Fifteen mutants of a nanobody against a ParB-like nuclease domain protein

Our target is a ParB-like nuclease domain-containing protein from Burkholderiaceae, perhaps only one domain of it: MNCPLVDDDTIQAYARAVIEAEGFAAFRPTAPAYRYAVAGLSSERFPPERLHTLPIAEIEPPLRDVGVALFPRAKRILDGMLRGDALPPIYLELLPEIPGPYRYRTTDGFHRFHLSRVLSFSQIPAIVWLSFE
The binder is a nanobody, and this is its starting sequence: QVQLQESGGGLVQAGGSLRLSCKASGIIFSRYVMTWYRQAPGKERELVALIGSNGAIITVDSVKGRFTISRDNVQNTVYLEMNNLKPEDTAVYYCNADNVRANENYWGQGTQVTVSS

Numbering simply runs along each chain as shown. Everything I say about structure and binding comes from computed models; nothing here has been measured at the bench.

Now the site. The nanobody sits on target helices carrying D9, Q12, A13, Y14, R16, A17, E20 and F71, and on nearby loops that include L5 and V6. So the surface mixes greasy patches with charges of both signs. In the starting model, binder framework residues Y37 and L47 cover A17 and its neighbours, and R45 pairs with E20. From CDR2, L50 and I58 lean on Y14, while N54 hydrogen-bonds to the backbone of L5. From CDR3, D98 forms a salt bridge with R16, R101 forms one with D9, and V100 nestles among Q12, A13 and R16. This is our first baseline. Each mutant is compared with the baseline of the moment, and replaces it only if it is predicted to bind better.

1. The first mutant carries two CDR2 swaps, N54L and I58V. In the baseline, N54 hydrogen-bonds to the backbone of target L5, and I58 rests on Y14. Carrying N54L and I58V, the binder is predicted to be severely impaired in binding relative to the baseline, which stays as it was. There is no reliable model of the new contacts. A likely factor is that leucine's side chain cannot make the hydrogen bond asparagine made, though the trimmed residue at 58 may matter too.

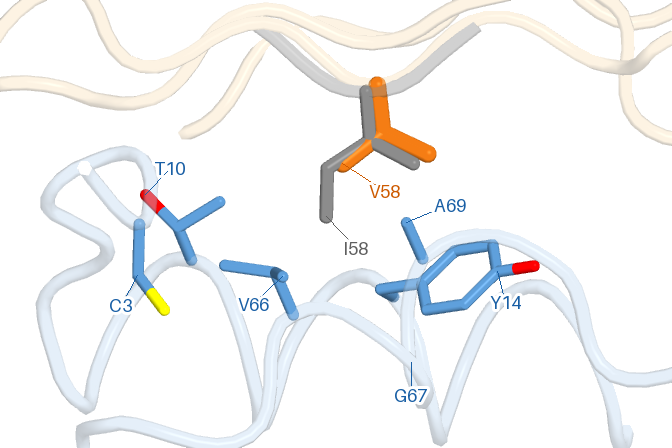
I58V beside target residues Y14 and V66, with the old side chain in gray, the new one in orange and the target in blue. The close-ups each come from a single predicted structure, whose polar contacts are dashed; a bond that most other predictions lack is treated as absent in the text.

2. Next come V33L in CDR1 and G52R in CDR2. V33 sits against target A13, and G52 only grazes T10. The V33L, G52R mutant will presumably show much weaker binding than the baseline, so we keep the baseline. The model gives no trustworthy placement for either new residue. Both swaps add bulk, arginine far more than leucine, so crowding is a reasonable guess, but the pair cannot be pulled apart.

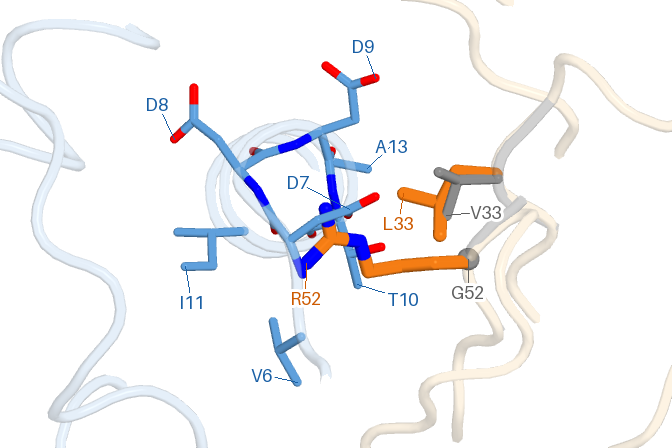
G52R and V33L, laid onto the earlier design's pose, near target residues T10 and A13.

3. Now A56V in CDR2 with R101K in CDR3. A56 touches target V6, a small contact between nonpolar side chains. R101 lies along D9 and forms a salt bridge with it. Scoring of A56V and R101K against the target places the mutant below the baseline, a plain predicted loss, and the baseline stands. The new contacts are not reliably modelled. Lysine keeps the positive charge and valine stays nonpolar, so simple chemistry does not explain the drop.

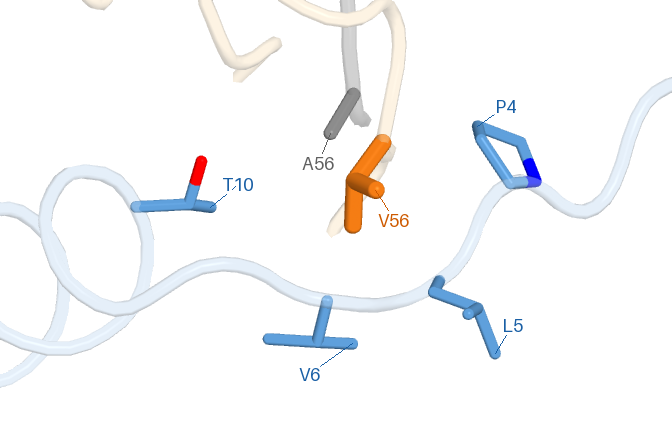
A56V near target residues L5, V6 and T10.

4. A single swap in CDR3: D98Y. The aspartate forms a salt bridge with target R16, so this exchanges a charge for an aromatic ring. With D98Y, the binder may well bind the target more avidly, according to the prediction, and it becomes the new baseline. Y98 now lies against both A13 and R16. V100 gains contact with D9, while R45 loses its salt bridge with E20 and R101 keeps only its charge pairing with D9. The broader tyrosine surface probably makes up for the lost ionic pairs.

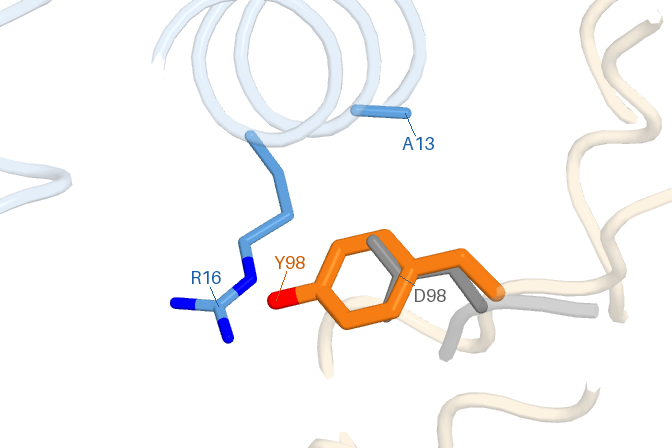
D98Y beside target residues A13 and R16.

5. On the Y98 baseline we place V33S in CDR1 and A56Y in CDR2. V33 rests on target A13, and A56 on V6. If the binder is given V33S and A56Y, it will likely bind the target better, so both swaps are carried forward. S33 now makes only slight contact with A13, whereas Y56 spreads over P4, L5, V6 and T10. The larger contact at 56 is the likelier source of the gain, but the two swaps were never tested separately.

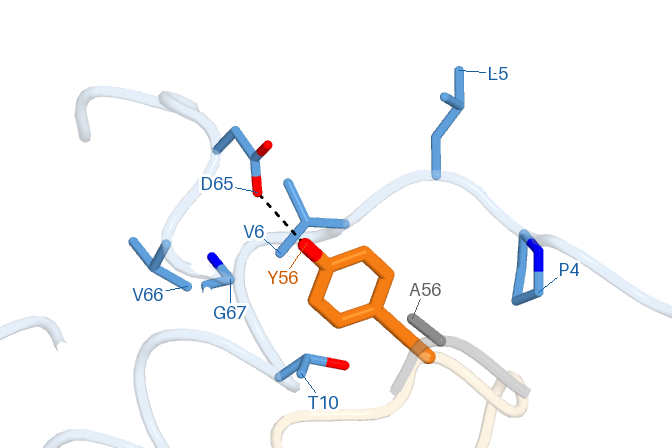
A56Y among target residues P4, L5, V6 and T10.

6. Two swaps to aromatic residues: I58F in CDR2 and V100Y in CDR3. I58 rests on target Y14, and V100 sits among D9, Q12 and A13. Binding-wise, the I58F, V100Y mutant is predicted to be badly impaired, and the baseline holds. No dependable contacts can be read from the model. Each new side chain is larger than the one it replaces, so one or both may simply not fit.

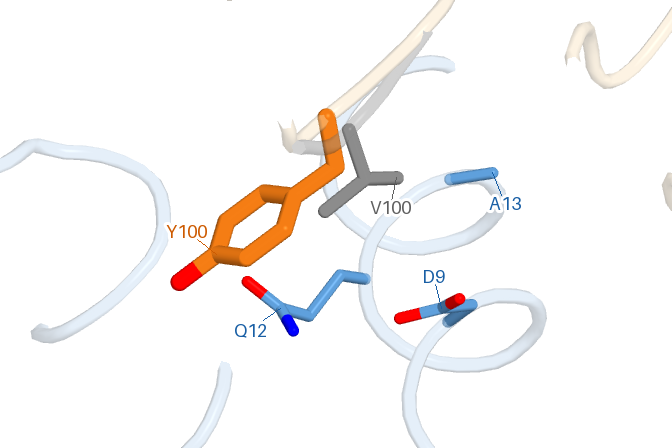
V100Y, laid onto the earlier design's pose, near target residues D9, Q12 and A13.

7. One swap in CDR3: R101D. In the baseline, R101 forms a salt bridge with target D9. Carrying R101D, the binder is computed to be far poorer in binding than the baseline, which we retain. D101 settles into no lasting contact with the target. The inference is straightforward: the swap removes a positive charge and places a negative one near an aspartate, where the two would tend to repel.

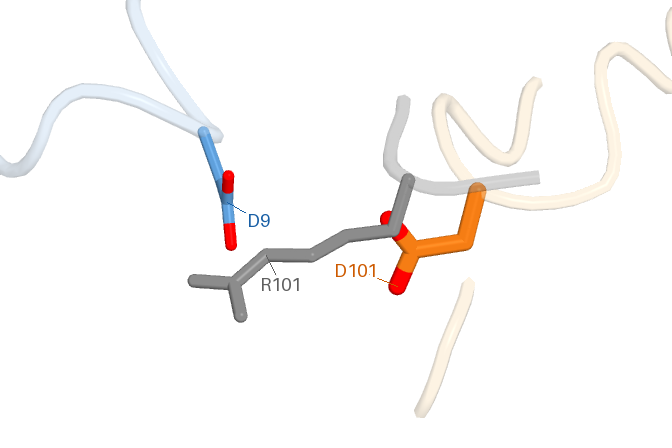
R101D near target residue D9.

8. Back to CDR2, with G52L and I58W. G52 lightly brushes target T10, and I58 covers Y14. The G52L, I58W mutant will presumably show far weaker binding than the baseline, so the baseline remains. Again, the new contacts cannot be modelled with confidence. Both swaps enlarge the side chain, one of them starting from glycine, which has none. Crowding is plausible, though which position suffers more is unknown.

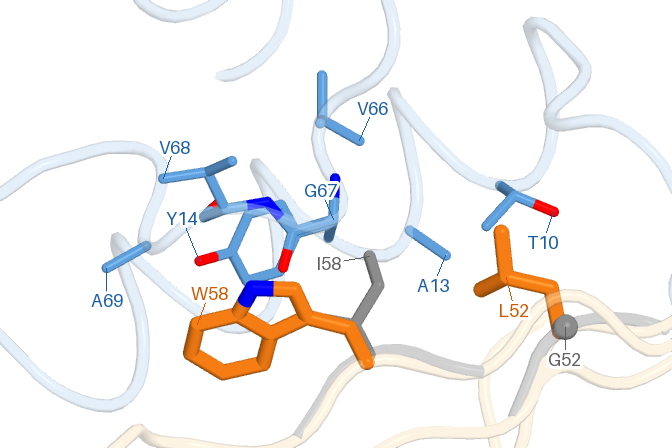
I58W and G52L, laid onto the earlier design's pose, near target residues T10, Y14 and V66.

9. In CDR1, we make S33K alone. S33 is the small residue that just reaches target A13. Scoring of S33K against the target places it well below the baseline, so serine stays at 33 in our predicted best. The lysine has no reliable modelled position. A long, charged side chain is probably a poor match for a spot facing a small, nonpolar alanine.

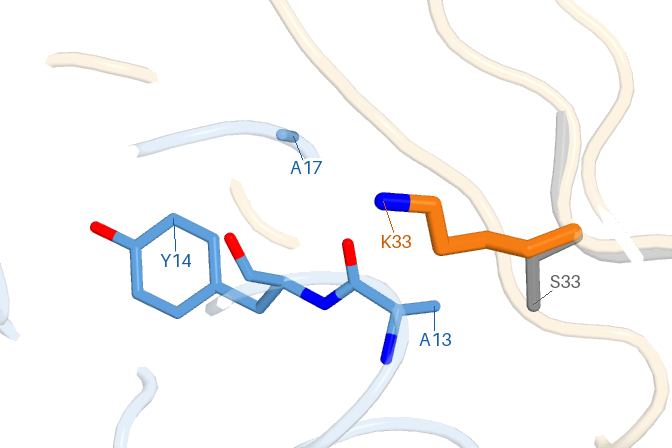
S33K, laid onto the earlier design's pose, near target residues A13, Y14 and A17.

10. Two lysines this time: S53K in CDR2 and R101K in CDR3. S53 has no steady contact with the target, while R101 forms the salt bridge with D9. With S53K and R101K, the binder may well bind the target more avidly, on the model's reckoning, and both swaps join the baseline. K53 now lies against D9 and forms a salt bridge with it, while K101 has no steady contact. The positive partner for D9 has moved from CDR3 to CDR2, and K53 plausibly drives the gain, though the swaps came together.

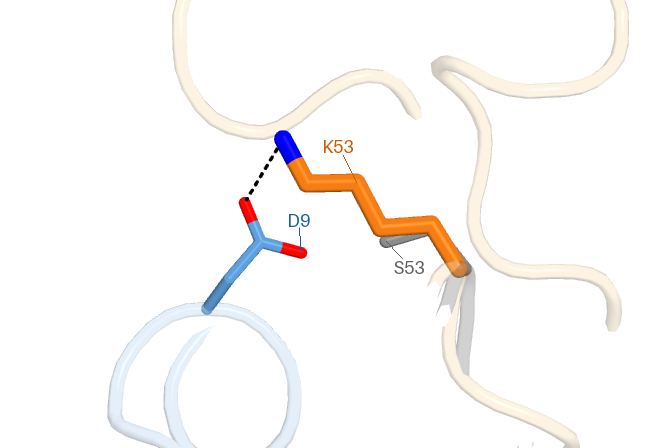
S53K beside target residue D9.

11. From that baseline, we take K53M in CDR2 and V100I in CDR3. K53 holds the salt bridge with target D9, and V100 touches D9, Q12 and A13. If the binder is given K53M and V100I, it will likely bind the target much worse, and the baseline is unchanged. The new contacts are not confidently placed. Methionine carries no charge to pair with D9, which may explain much of the loss, but the isoleucine cannot be cleared.

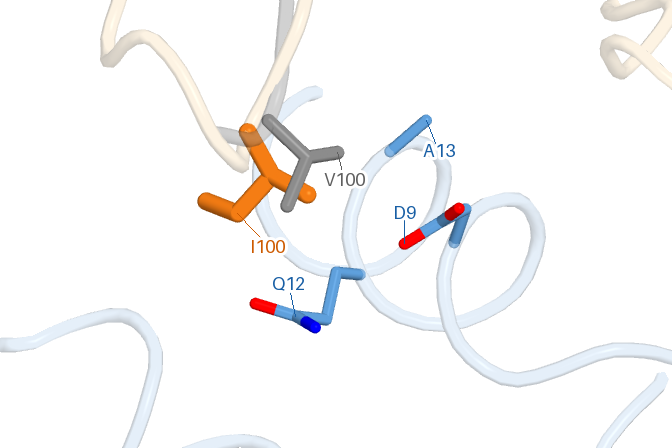
V100I near target residues D9, Q12 and A13.

12. Two tyrosines go at once: Y56A in CDR2 and Y98D in CDR3. Y56 covers target P4, L5, V6 and T10, and Y98 covers A13 and R16. Binding-wise, the Y56A, Y98D mutant is predicted to be heavily impaired, so both tyrosines stay. The modelled pose shifts. A56 now meets A21, while D98 pairs with K75 but lies close to the like-charged E22 and D79. Losing two broad aromatic contacts probably loosens the original placement.

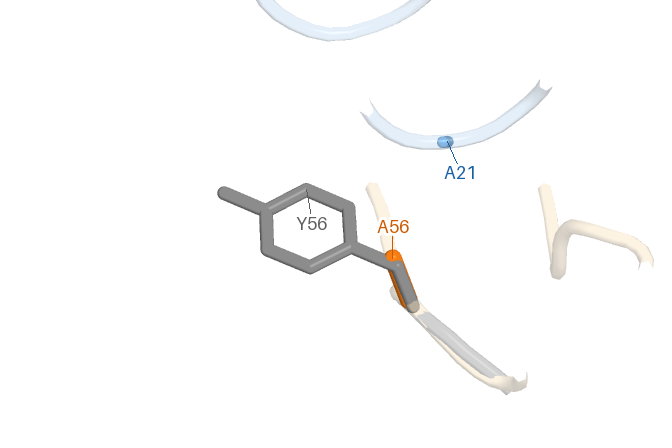
Y56A near target residue A21, with the old binder laid onto the new pose.

13. Next, T35Y in CDR1 and Y98H in CDR3. T35 makes only slight contact with target A17, and Y98 rests on A13 and R16. Carrying T35Y and Y98H, the binder is expected to be much weaker than the baseline, which stands. The pose is a different one: Y35 hydrogen-bonds to E22, and H98 hydrogen-bonds to E22, K75 and D79. These polar contacts evidently do not compensate in the prediction. The added bulk at 35 may contribute, but the cause remains open.

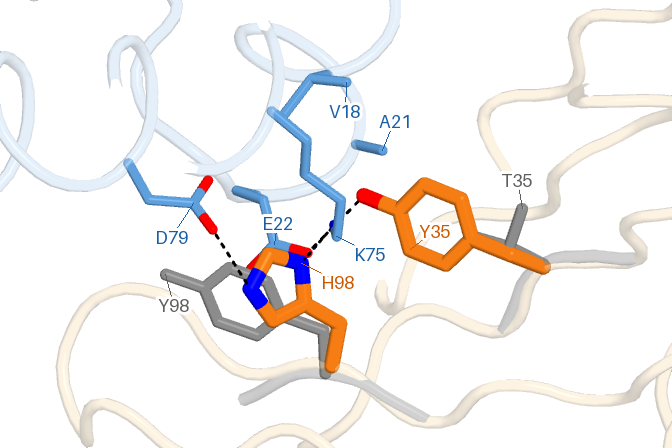
Y98H and T35Y near target residues E22, K75 and D79, with the old binder laid onto the new pose.

14. I58E in CDR2 comes with N103L in CDR3. I58 rests on target Y14 and V66, and N103 has no steady contact. The I58E, N103L mutant will presumably show far weaker binding than the baseline, so neither swap is kept. The new contacts are not reliably modelled. Putting a negative charge where isoleucine met largely nonpolar surface is the likelier problem, though N103L was not tested alone.

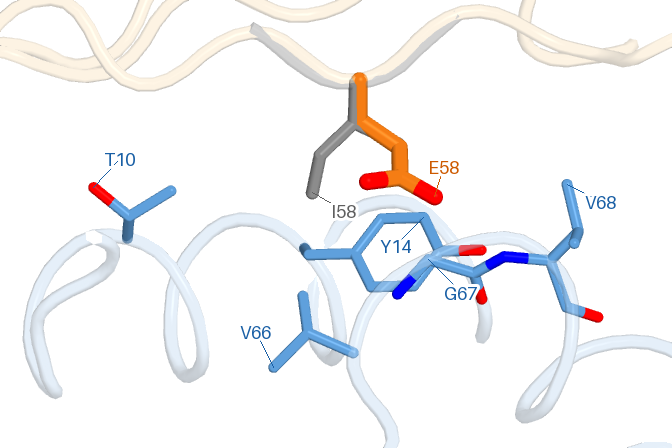
I58E, laid onto the earlier design's pose, near target residues Y14, V66 and V68.

15. Finally, V100G in CDR3, on its own. V100 touches target D9, Q12 and A13. Scoring of V100G against the target places it far below the baseline, so valine stays in the predicted best. G100 retains only a faint contact with Q12. Y98 picks up Q12, but N105 loses its hydrogen bond to E20. Glycine has no side chain to fill the space valine occupied, and that is the likely reason.

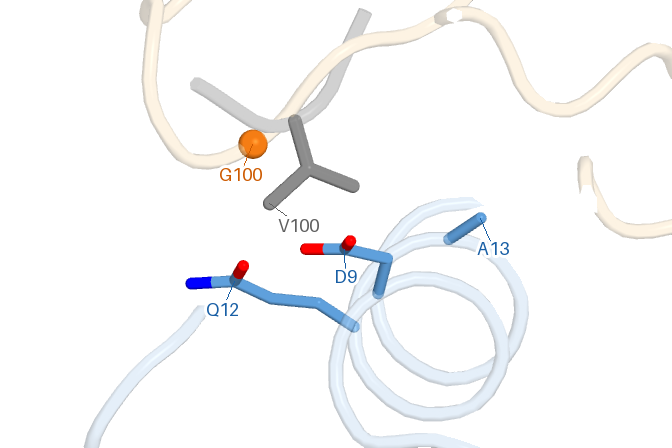
V100G near target residues D9, Q12 and A13.

So the best design is the mutant from trial 10, with V33S, S53K, A56Y, D98Y and R101K relative to the start. It is predicted to bind far better than the starting nanobody: QVQLQESGGGLVQAGGSLRLSCKASGIIFSRYSMTWYRQAPGKERELVALIGKNGYIITVDSVKGRFTISRDNVQNTVYLEMNNLKPEDTAVYYCNAYNVKANENYWGQGTQVTVSS

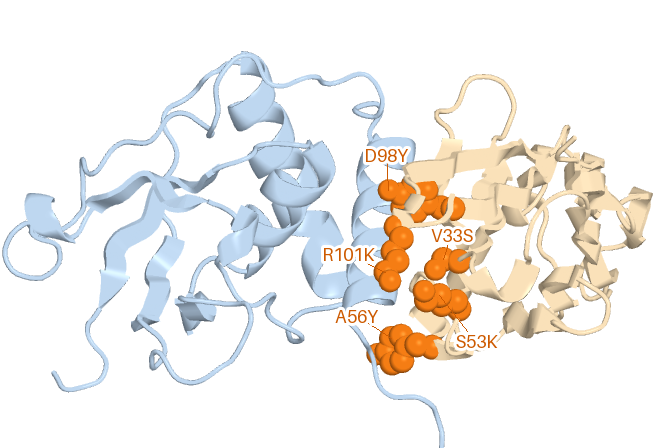
The whole final complex, with the target in pale blue, the binder in pale orange and the side chains that differ from the start as orange spheres.

What does this target want from a binder? The predictions favor a tyrosine at 98, over A13 and R16; aspartate there does worse when compared directly, and histidine loses in company with T35Y. They also favor a tyrosine at 56, spread across P4, L5, V6 and T10, although its gain arrived with V33S.

D9 wants a positive partner. Lysine at 53 supplies it in the final design, and arginine at 101 did so earlier; an acid at 101 is to be avoided.

Position 100 wants valine's middling size: glycine alone fails, and tyrosine and isoleucine fail in pairs. Position 58 seems to want isoleucine, since valine, phenylalanine, tryptophan and glutamate all lose there, though always beside another swap. Keep 33 small and uncharged, and be wary of bulk at 52, where both larger residues lose in pairs. Keep N54 for its hydrogen bond to the backbone of L5, with the caution that its only replacement was also tested in a pair.

Beneath all this, the unchanged Y37, L47 and L50 cover A13, Y14, A17 and F71 in the final model. They were never varied, so their importance is inferred from contacts alone.